# Substitutions in a nanobody against bacteriocin-protection protein

The starting design was a nanobody (VHH) of 124 residues, and the modelling could not place it on its target with any confidence. That target was bacteriocin-protection protein, possibly represented here by just one domain. All structures and binding outcomes below were computed, and none was measured in an assay.

Target sequence: MAKKGAVHQLPADLRKALTSSKAVQAAWEDITPLARNEWICWVISAKKVETRSRRIERTRTELMEGMRRPCCWAGCPHR

Starting design: QVQLQESGGGLVQAGGSLRLSCTVSGRTIDTSSMGWFRQAAGKGREFVAAMSMRIGITYHTDSVKGRFTISKDSAKNTMYLQMNSLKPEDTAVYYCAHLSDDGYVKRESDYANWGQGTQVTVSS

The predicted pose of the binder on its target:
């Protein structure tokens, strides 16, 4: 099992979704750097384009529902 | 130590209004998320509303949307729950609580600090 605590860069497609509204952007900036890294890791770990797109949209909507970390995910395996 | 104290509960007729207060000591309210939960007799404690205090985003359970409004007064380090159009099913002990870092606002177990509760009774 790979262990990872790598700080992931915010990919452009996720950044675009996160800046789509002031409210989403504010929510993203309100969570901790660790939480942001977990969302990024979750998004980039998707192998299929459909899955990645779905996770990007879920990041946006779940942040707006008050979720500060990805639900039902074991956490970033990197590092 | 962070301490929370609810006030403003009482007996009110259906259709009436009540405002609950949650005063926080030991920490500024402005850098945290906080929530209101309620527990009816014989039932589990359920999520009512929450606010991210730094950015002002609010969350409500479906049954109170449009009727309850969460707000704050930073100068008094106090969170409020304005409850309008009260129904008998709103009868419960209401608790305020402080969310752990990066907790889910609707998940009771992610809240670290709890007040002692204030009773709200809505008669028909």
């Amino acid at each position: 099992m790979a262990k990872k605590g790598a700080v992931h860069q915010l990919p452009a497609d996720l950044r675009k979704a996160l800046t789509s509204s002031k409210a989403v952007q504010a929510a993203w900036e309100d969570i901790t750097p660790l939480a942001r890294n977990e969302w990024i890791c979750w998004v980039i770990s998707a192998k299929k384009v459909e899955t990645r797109s779905r996770r990007i949209e879920r990041t946006r909507t779940e942040l707006m529902e008050g979720m500060r970390r990805p639900c039902c995910w074991a956490g970033c395996p990197h590092r | 130590q962070v301490q929370l104290q609810e006030s403003g509960g009482g007996l009110v007729q259906a259709g009436g209004s009540l405002r609950l207060s949650c005063t926080v000591s030991g920490r500024t309210i402005d850098t945290s998320s906080m929530g209101w939960f309620r527990q009816a007799a014989g039932k589990g404690r359920e999520f009512v509303a929450a606010m991210s205090m730094r950015i002002g985003i609010t969350y409500h359970t479906d049954s109170v949307k449009g009727r309850f409004t969460i707000s704050k007064d930073s100068a008094k380090n106090t969170m409020y729950l304005q409850m309008n159009s009260l129904k008998p099913e709103d009868t419960a002990v209401y608790y305020c609580a402080h969310l752990s870092d990066d907790g889910y606002v609707k998940r009771e177990s992610d809240y670290a600090n709890w007040g002692q509760g204030t009773q709200v009774t809505v008669s028909s």

Residues are numbered sequentially along each chain, without an antibody numbering scheme. CDR1, CDR2 and CDR3 are the nanobody's variable loops, and all substitutions refer to the nanobody. Each round was built on, and compared with, the best design so far.

## Round 1: R54K and V105I

With R54K in CDR2 and V105I in CDR3, predicted binding was reduced. Both were conservative, one keeping a positive charge and the other enlarging a branched hydrophobic side chain. Neither this variant nor its parent had a reliable pose, so contacts could not explain the result. The starting design was kept.

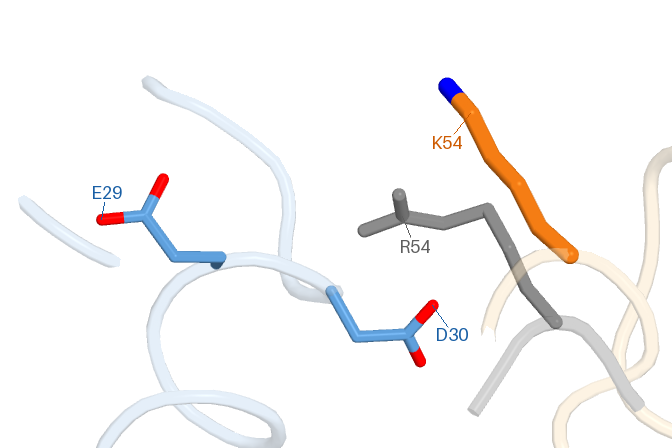
R54K beside target E29 and D30, with the old side chain in gray, the new one in orange and target residues in blue. Dashes in these pictures mark polar contacts in a single prediction; the discussion ignores those that don't recur across predictions.

## Round 2: S33H, I55T, Y59F and D102Y

Combining S33H in CDR1, I55T and Y59F in CDR2, and D102Y in CDR3 gave a design that was inferior by the score. Among other changes, CDR3 traded a negative charge for an aromatic ring. Placement remained uncertain, no single substitution could be blamed, and all were discarded.

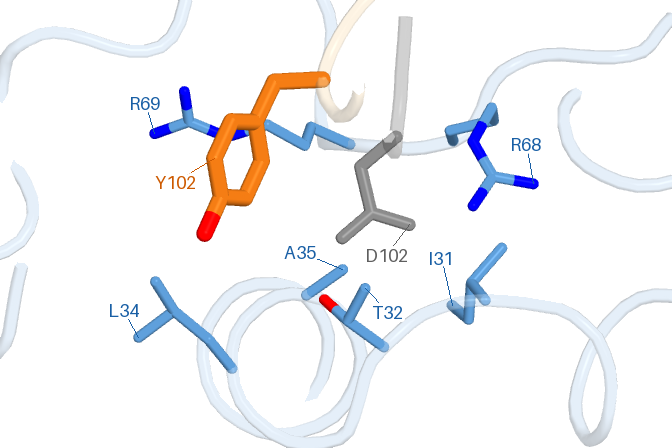
D102Y with nearby target residues, including T32, R68 and R69.

## Round 3: Y59L and V105R

The variant carrying Y59L and V105R was expected to be a weaker binder. It removed a ring from CDR2 and put a long, charged side chain into CDR3. Again there was no dependable pose to interpret, and the starting design stayed.

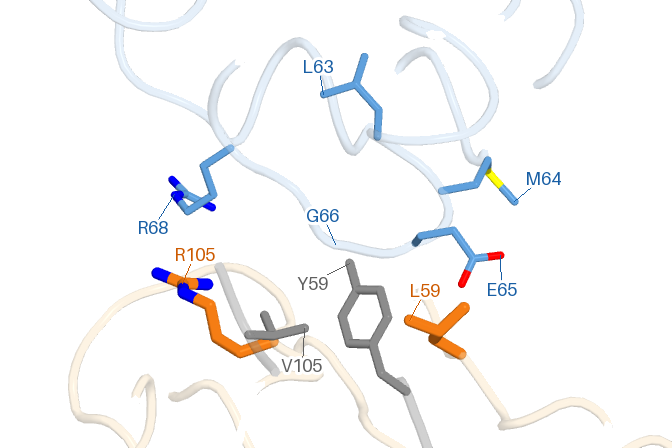
Y59L and V105R near target residues L63 to G66 and R68.

## Round 4: S33I

S33I, alone in CDR1, improved predicted binding. The nanobody now took up a defined position, with I33 resting against R68 in a target loop. Arginine has a hydrocarbon stem beneath its charged tip, and isoleucine probably offered that stem a nonpolar surface that serine could not. I33 was carried forward.

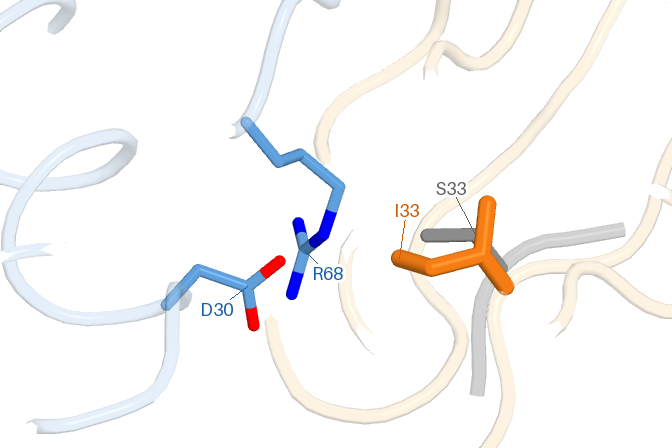
S33I beside target D30 and R68.

## Round 5: R54H and Y59W

After R54H and Y59W in CDR2, predicted binding was sharply reduced. R54 had formed a salt bridge with target D30 and a hydrogen bond to the backbone of target E29, while Y59 had lain against target E65 and G66. The variant had no trustworthy pose. Histidine is shorter than arginine and mostly neutral, and tryptophan may have been too bulky, but either could have been responsible. Both were dropped.

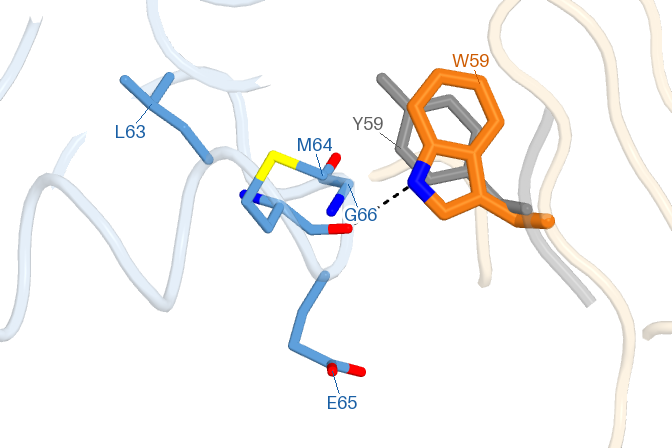
Y59W near target L63, M64, E65 and G66.

## Round 6: I55F and Y104H

Together, I55F in CDR2 and Y104H in CDR3 were superior by the score. I55 had touched target A26 and D30, whereas F55 met E29 and D30. H104 kept the tyrosine's contact with target G66 and M67 and added a hydrogen bond to the G66 backbone. That bond may have helped offset the loss of the salt bridge from R54 to target D30, although the substitutions were not tested separately. Both were retained.

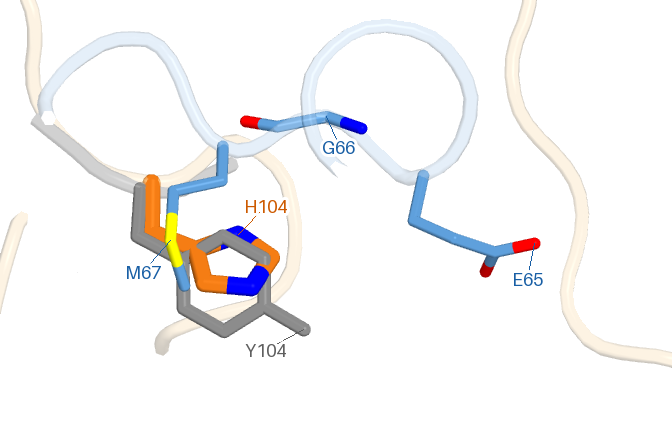
Y104H beside target E65, G66 and M67.

## Round 7: I33S, S52R, F55I and R107Q

I33S, S52R, F55I and R107Q produced what was expected to be a much weaker binder. The pose became uncertain, leaving no support for the earlier contacts of I33 with target R68, F55 with target E29 and D30, or R107, faintly, with target M67. The hydrogen bond from S52 in CDR2 to target D30 went too. Undoing round 4 was a plausible contributor, as was forcing arginine into a serine's space. The set was rejected.

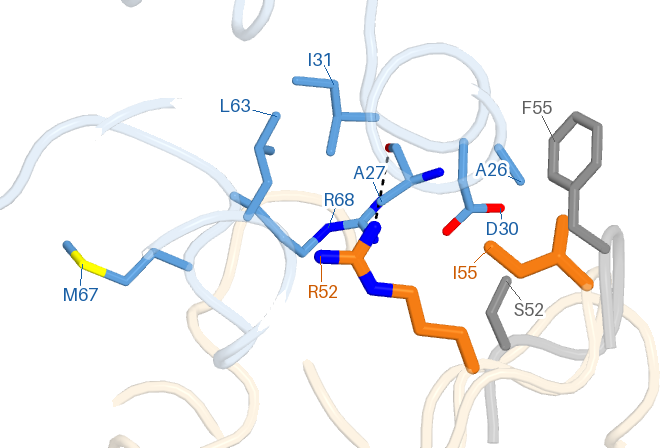
S52R and F55I among target residues including A26, D30 and R68.

## Round 8: R54T, F55S, D102E and G103L

Predicted binding was reduced by R54T and F55S in CDR2 combined with D102E and G103L in CDR3. D102 had been well connected, forming a salt bridge with target R68, hydrogen bonding to the side chain and backbone of target T32, and lying against target A35 and R69. In the variant the pose shifted, and none of the new residues held a steady contact. H104 also lost its bond to target G66, and K106 its salt bridge with target E65. The disruption was too broad to assign, and nothing was kept.

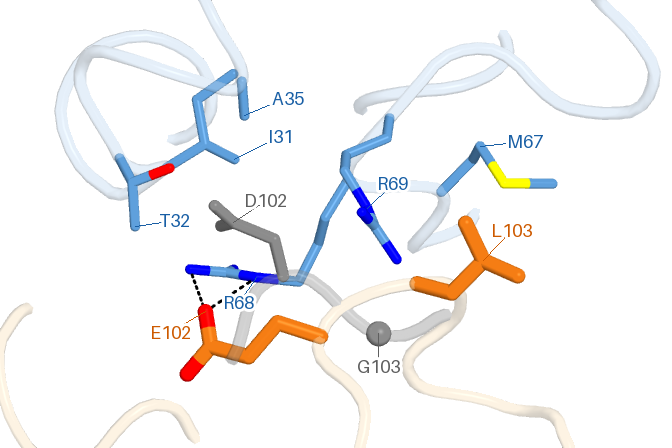
D102E and G103L near target residues including T32, R68 and R69.

## Round 9: I57M, L99I, K106R and R107Q

I57M in CDR2, with L99I, K106R and R107Q in CDR3, was inferior by the score. Position 57 moved from target A26 and D30 to A27. R106 preserved the salt bridge with target E65 and bonded to its backbone, and D102 gained a backbone hydrogen bond to target R69. Only the faint contacts of L99 with target R68 and R107 with target M67 disappeared outright. The contacts thus explained little, and the round 6 design remained the best design so far.

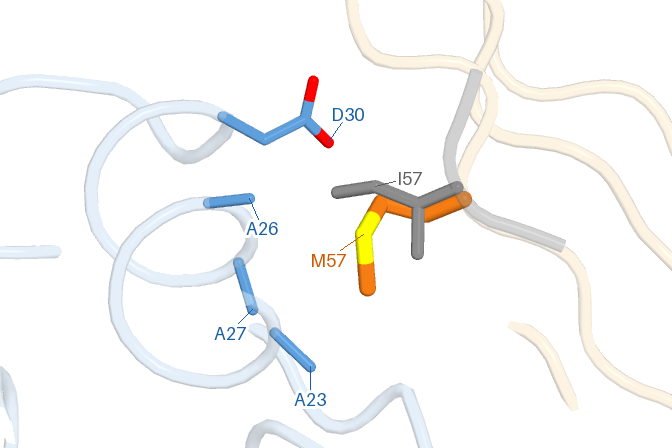
I57M beside target A23, A26, A27 and D30.

## Round 10: F55I, I57M, D101Y and H104F

With F55I, I57M, D101Y and H104F, the design was expected to be a stronger binder. I55 returned to target A26 and D30, and the flexible M57 reached A27 and M64, both in target helices. F104 gave up the histidine's hydrogen bond but still covered target G66 and M67. Position 101 in CDR3 had no steady contact before or after.

Elsewhere, R54 regained its salt bridge with target D30, and D102 settled against target I31 and R68. Better nonpolar fit may have contributed, but no substitution could be credited alone. All were carried forward.

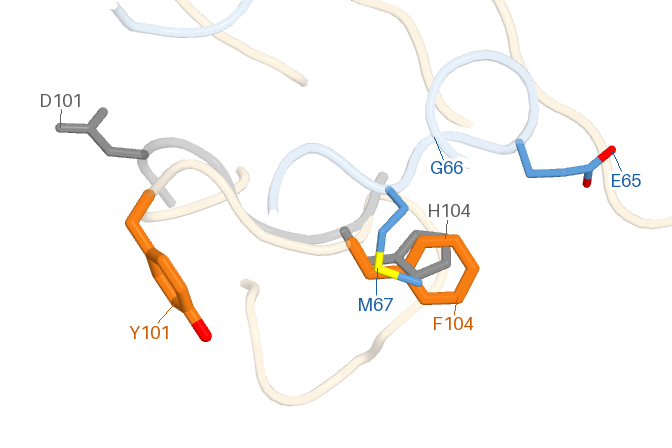
H104F and D101Y, shown with target E65, G66 and M67.

## Round 11: S52N

On its own, S52N reduced predicted binding. Asparagine hydrogen bonded to target D30 as serine had, but M57 lost touch with target A27, and R54 came close to the like charge of target R68. The larger side chain may have nudged CDR2 into a less favorable arrangement. S52 was kept.

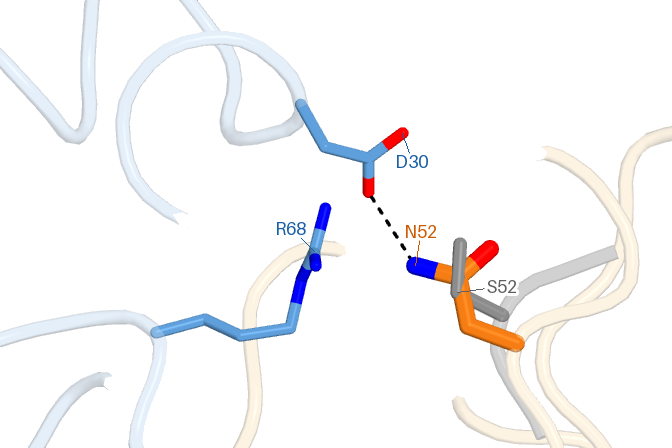
S52N with target D30 and R68.

## Round 12: D102E and K106I

The CDR3 pair D102E and K106I was far inferior by the score. E102 still hydrogen bonded to target T32 and touched R69, but lost the aspartate's salt bridge with target R68 and its bond to the T32 backbone. I106 only grazed target E65, where lysine had formed a salt bridge. These broken charge pairs probably explained the decline, and suggested that an acid's length matters as well as its charge. Neither substitution was adopted.

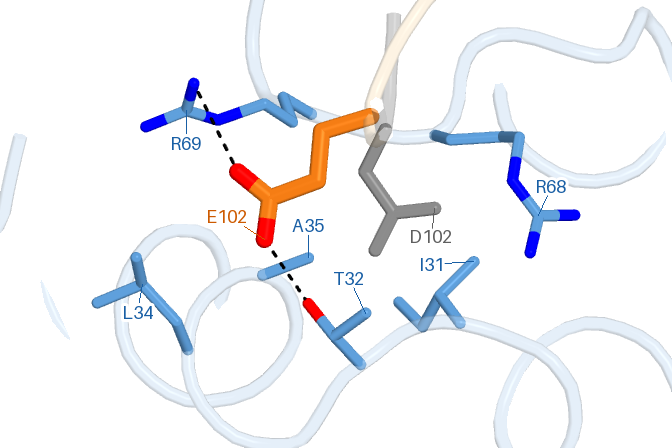
D102E among target residues including T32, R68 and R69.

## Round 13: F104Y and V105I

F104Y and V105I in CDR3 left predicted binding reduced. Y104 touched target M67 but no longer G66. I105 kept the valine's contact and backbone hydrogen bond with target G66, and also reached target R68. Both side chains grew a little, perhaps fitting less well together against this loop, though the contacts gave no clear cause. F104 and V105 stayed.

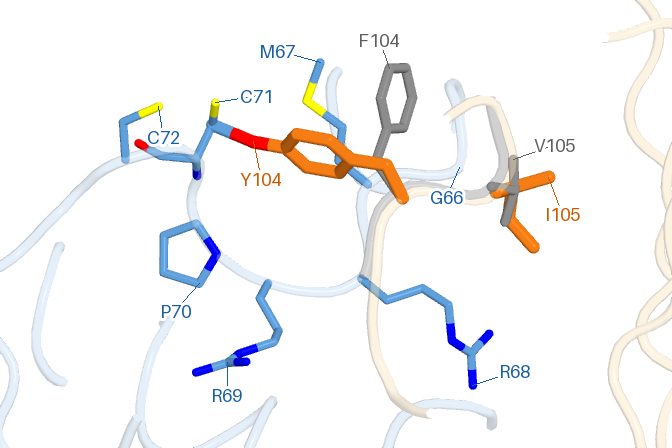
F104Y and V105I along target residues G66 to C72.

## Round 14: Y59S

Y59S alone gave what was expected to be a far weaker binder. Without the ring lying over target E65 and G66, the nanobody could no longer be placed reliably. Glycine leaves its backbone exposed to a flat partner, and serine was presumably too small to cover it. Size alone was unlikely to be enough, since tryptophan had featured in the round 5 decline. Y59 was retained.

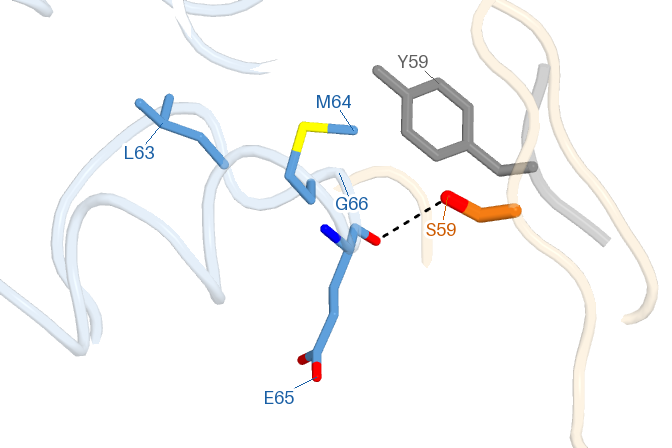
Y59S near target L63, M64, E65 and G66.

## Round 15: R107Q

The single CDR3 substitution R107Q greatly reduced predicted binding. R107 had only brushed target M67 and C71, and Q107 made no steady contact. However, the backbone hydrogen bond between G103 and target R68 also vanished, suggesting that the arginine helped hold CDR3 in shape. R107Q may therefore have contributed to the declines in rounds 7 and 9 too. It was discarded.

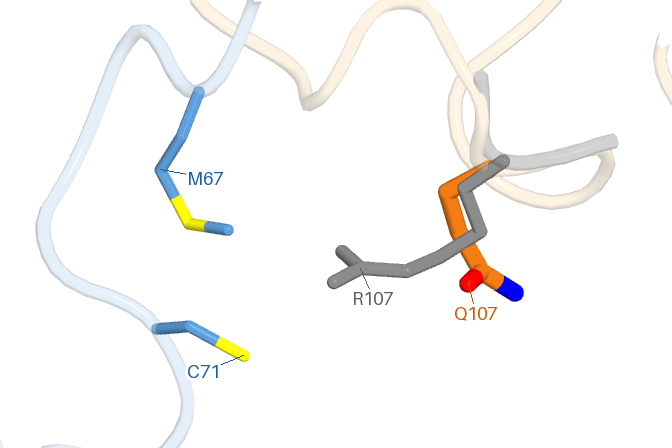
R107Q with target M67 and C71.

## Round 16: S52N and G103E

When S52N was paired with G103E, predicted binding was improved. E103 kept the glycine's backbone hydrogen bond to target R68, lay against target R69, and formed salt bridges with target R69 and R79. N52 bonded to target D30, and R54 again approached target R68. D102 lost its hydrogen bonds to target T32 and its contact with I31.

Because S52N alone had been unfavorable in the same parent, the gain most likely came from the glutamate meeting the target's arginines. Both substitutions were kept.

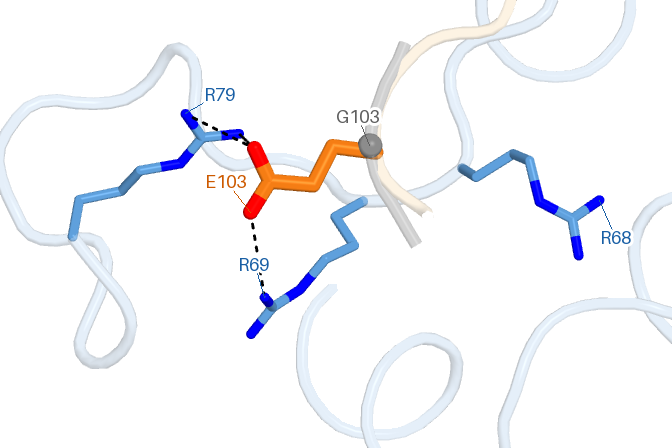
G103E with target R68, R69 and R79.

## The final design

The round 16 design was the best overall, far superior to the start by the score and with a confidently predicted interface. It carried S33I, S52N, I57M, D101Y, G103E and Y104F.

Final design: QVQLQESGGGLVQAGGSLRLSCTVSGRTIDTSIMGWFRQAAGKGREFVAAMNMRIGMTYHTDSVKGRFTISKDSAKNTMYLQMNSLKPEDTAVYYCAHLSYDEFVKRESDYANWGQGTQVTVSS

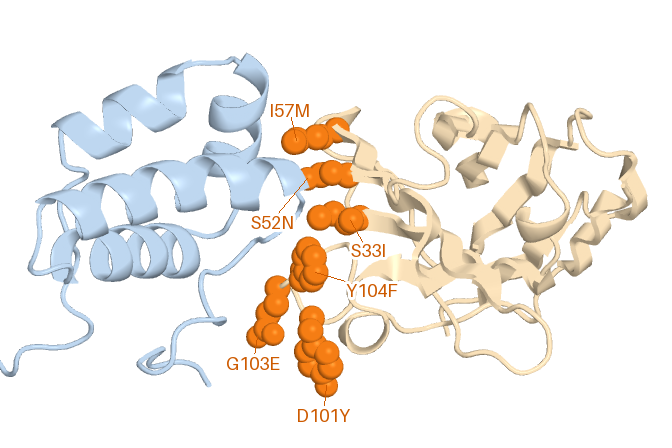
The final complex, with the target in pale blue, the nanobody in pale orange and side chains that differ from the start as orange spheres.

## What this target wants from a binder

The predictions favored acidic CDR3 residues facing the target's arginines, with aspartate at 102 for R68 and glutamate at 103 for R69 and R79. Basic residues met the target's acids, with R54 at D30 and K106 at E65, while a small hydrogen bond donor at 52 also engaged D30. Backbone bonds from nanobody positions 103 and 105 held the target loop at R68 and G66.

Nonpolar contact came from I33 against target R68, from I55 and M57 against the target helices, and from Y59, F104 and V105 around target G66. The clearest single-substitution evidence supported isoleucine at 33, tyrosine at 59 and arginine at 107, despite the last having little direct contact.

The predictions argued against serine at 59, glutamine at 107, and asparagine at 52 without E103. Less certainly, because these changes came in groups, they disfavored lengthening D102, removing the charge at 54 or 106, and replacing V105.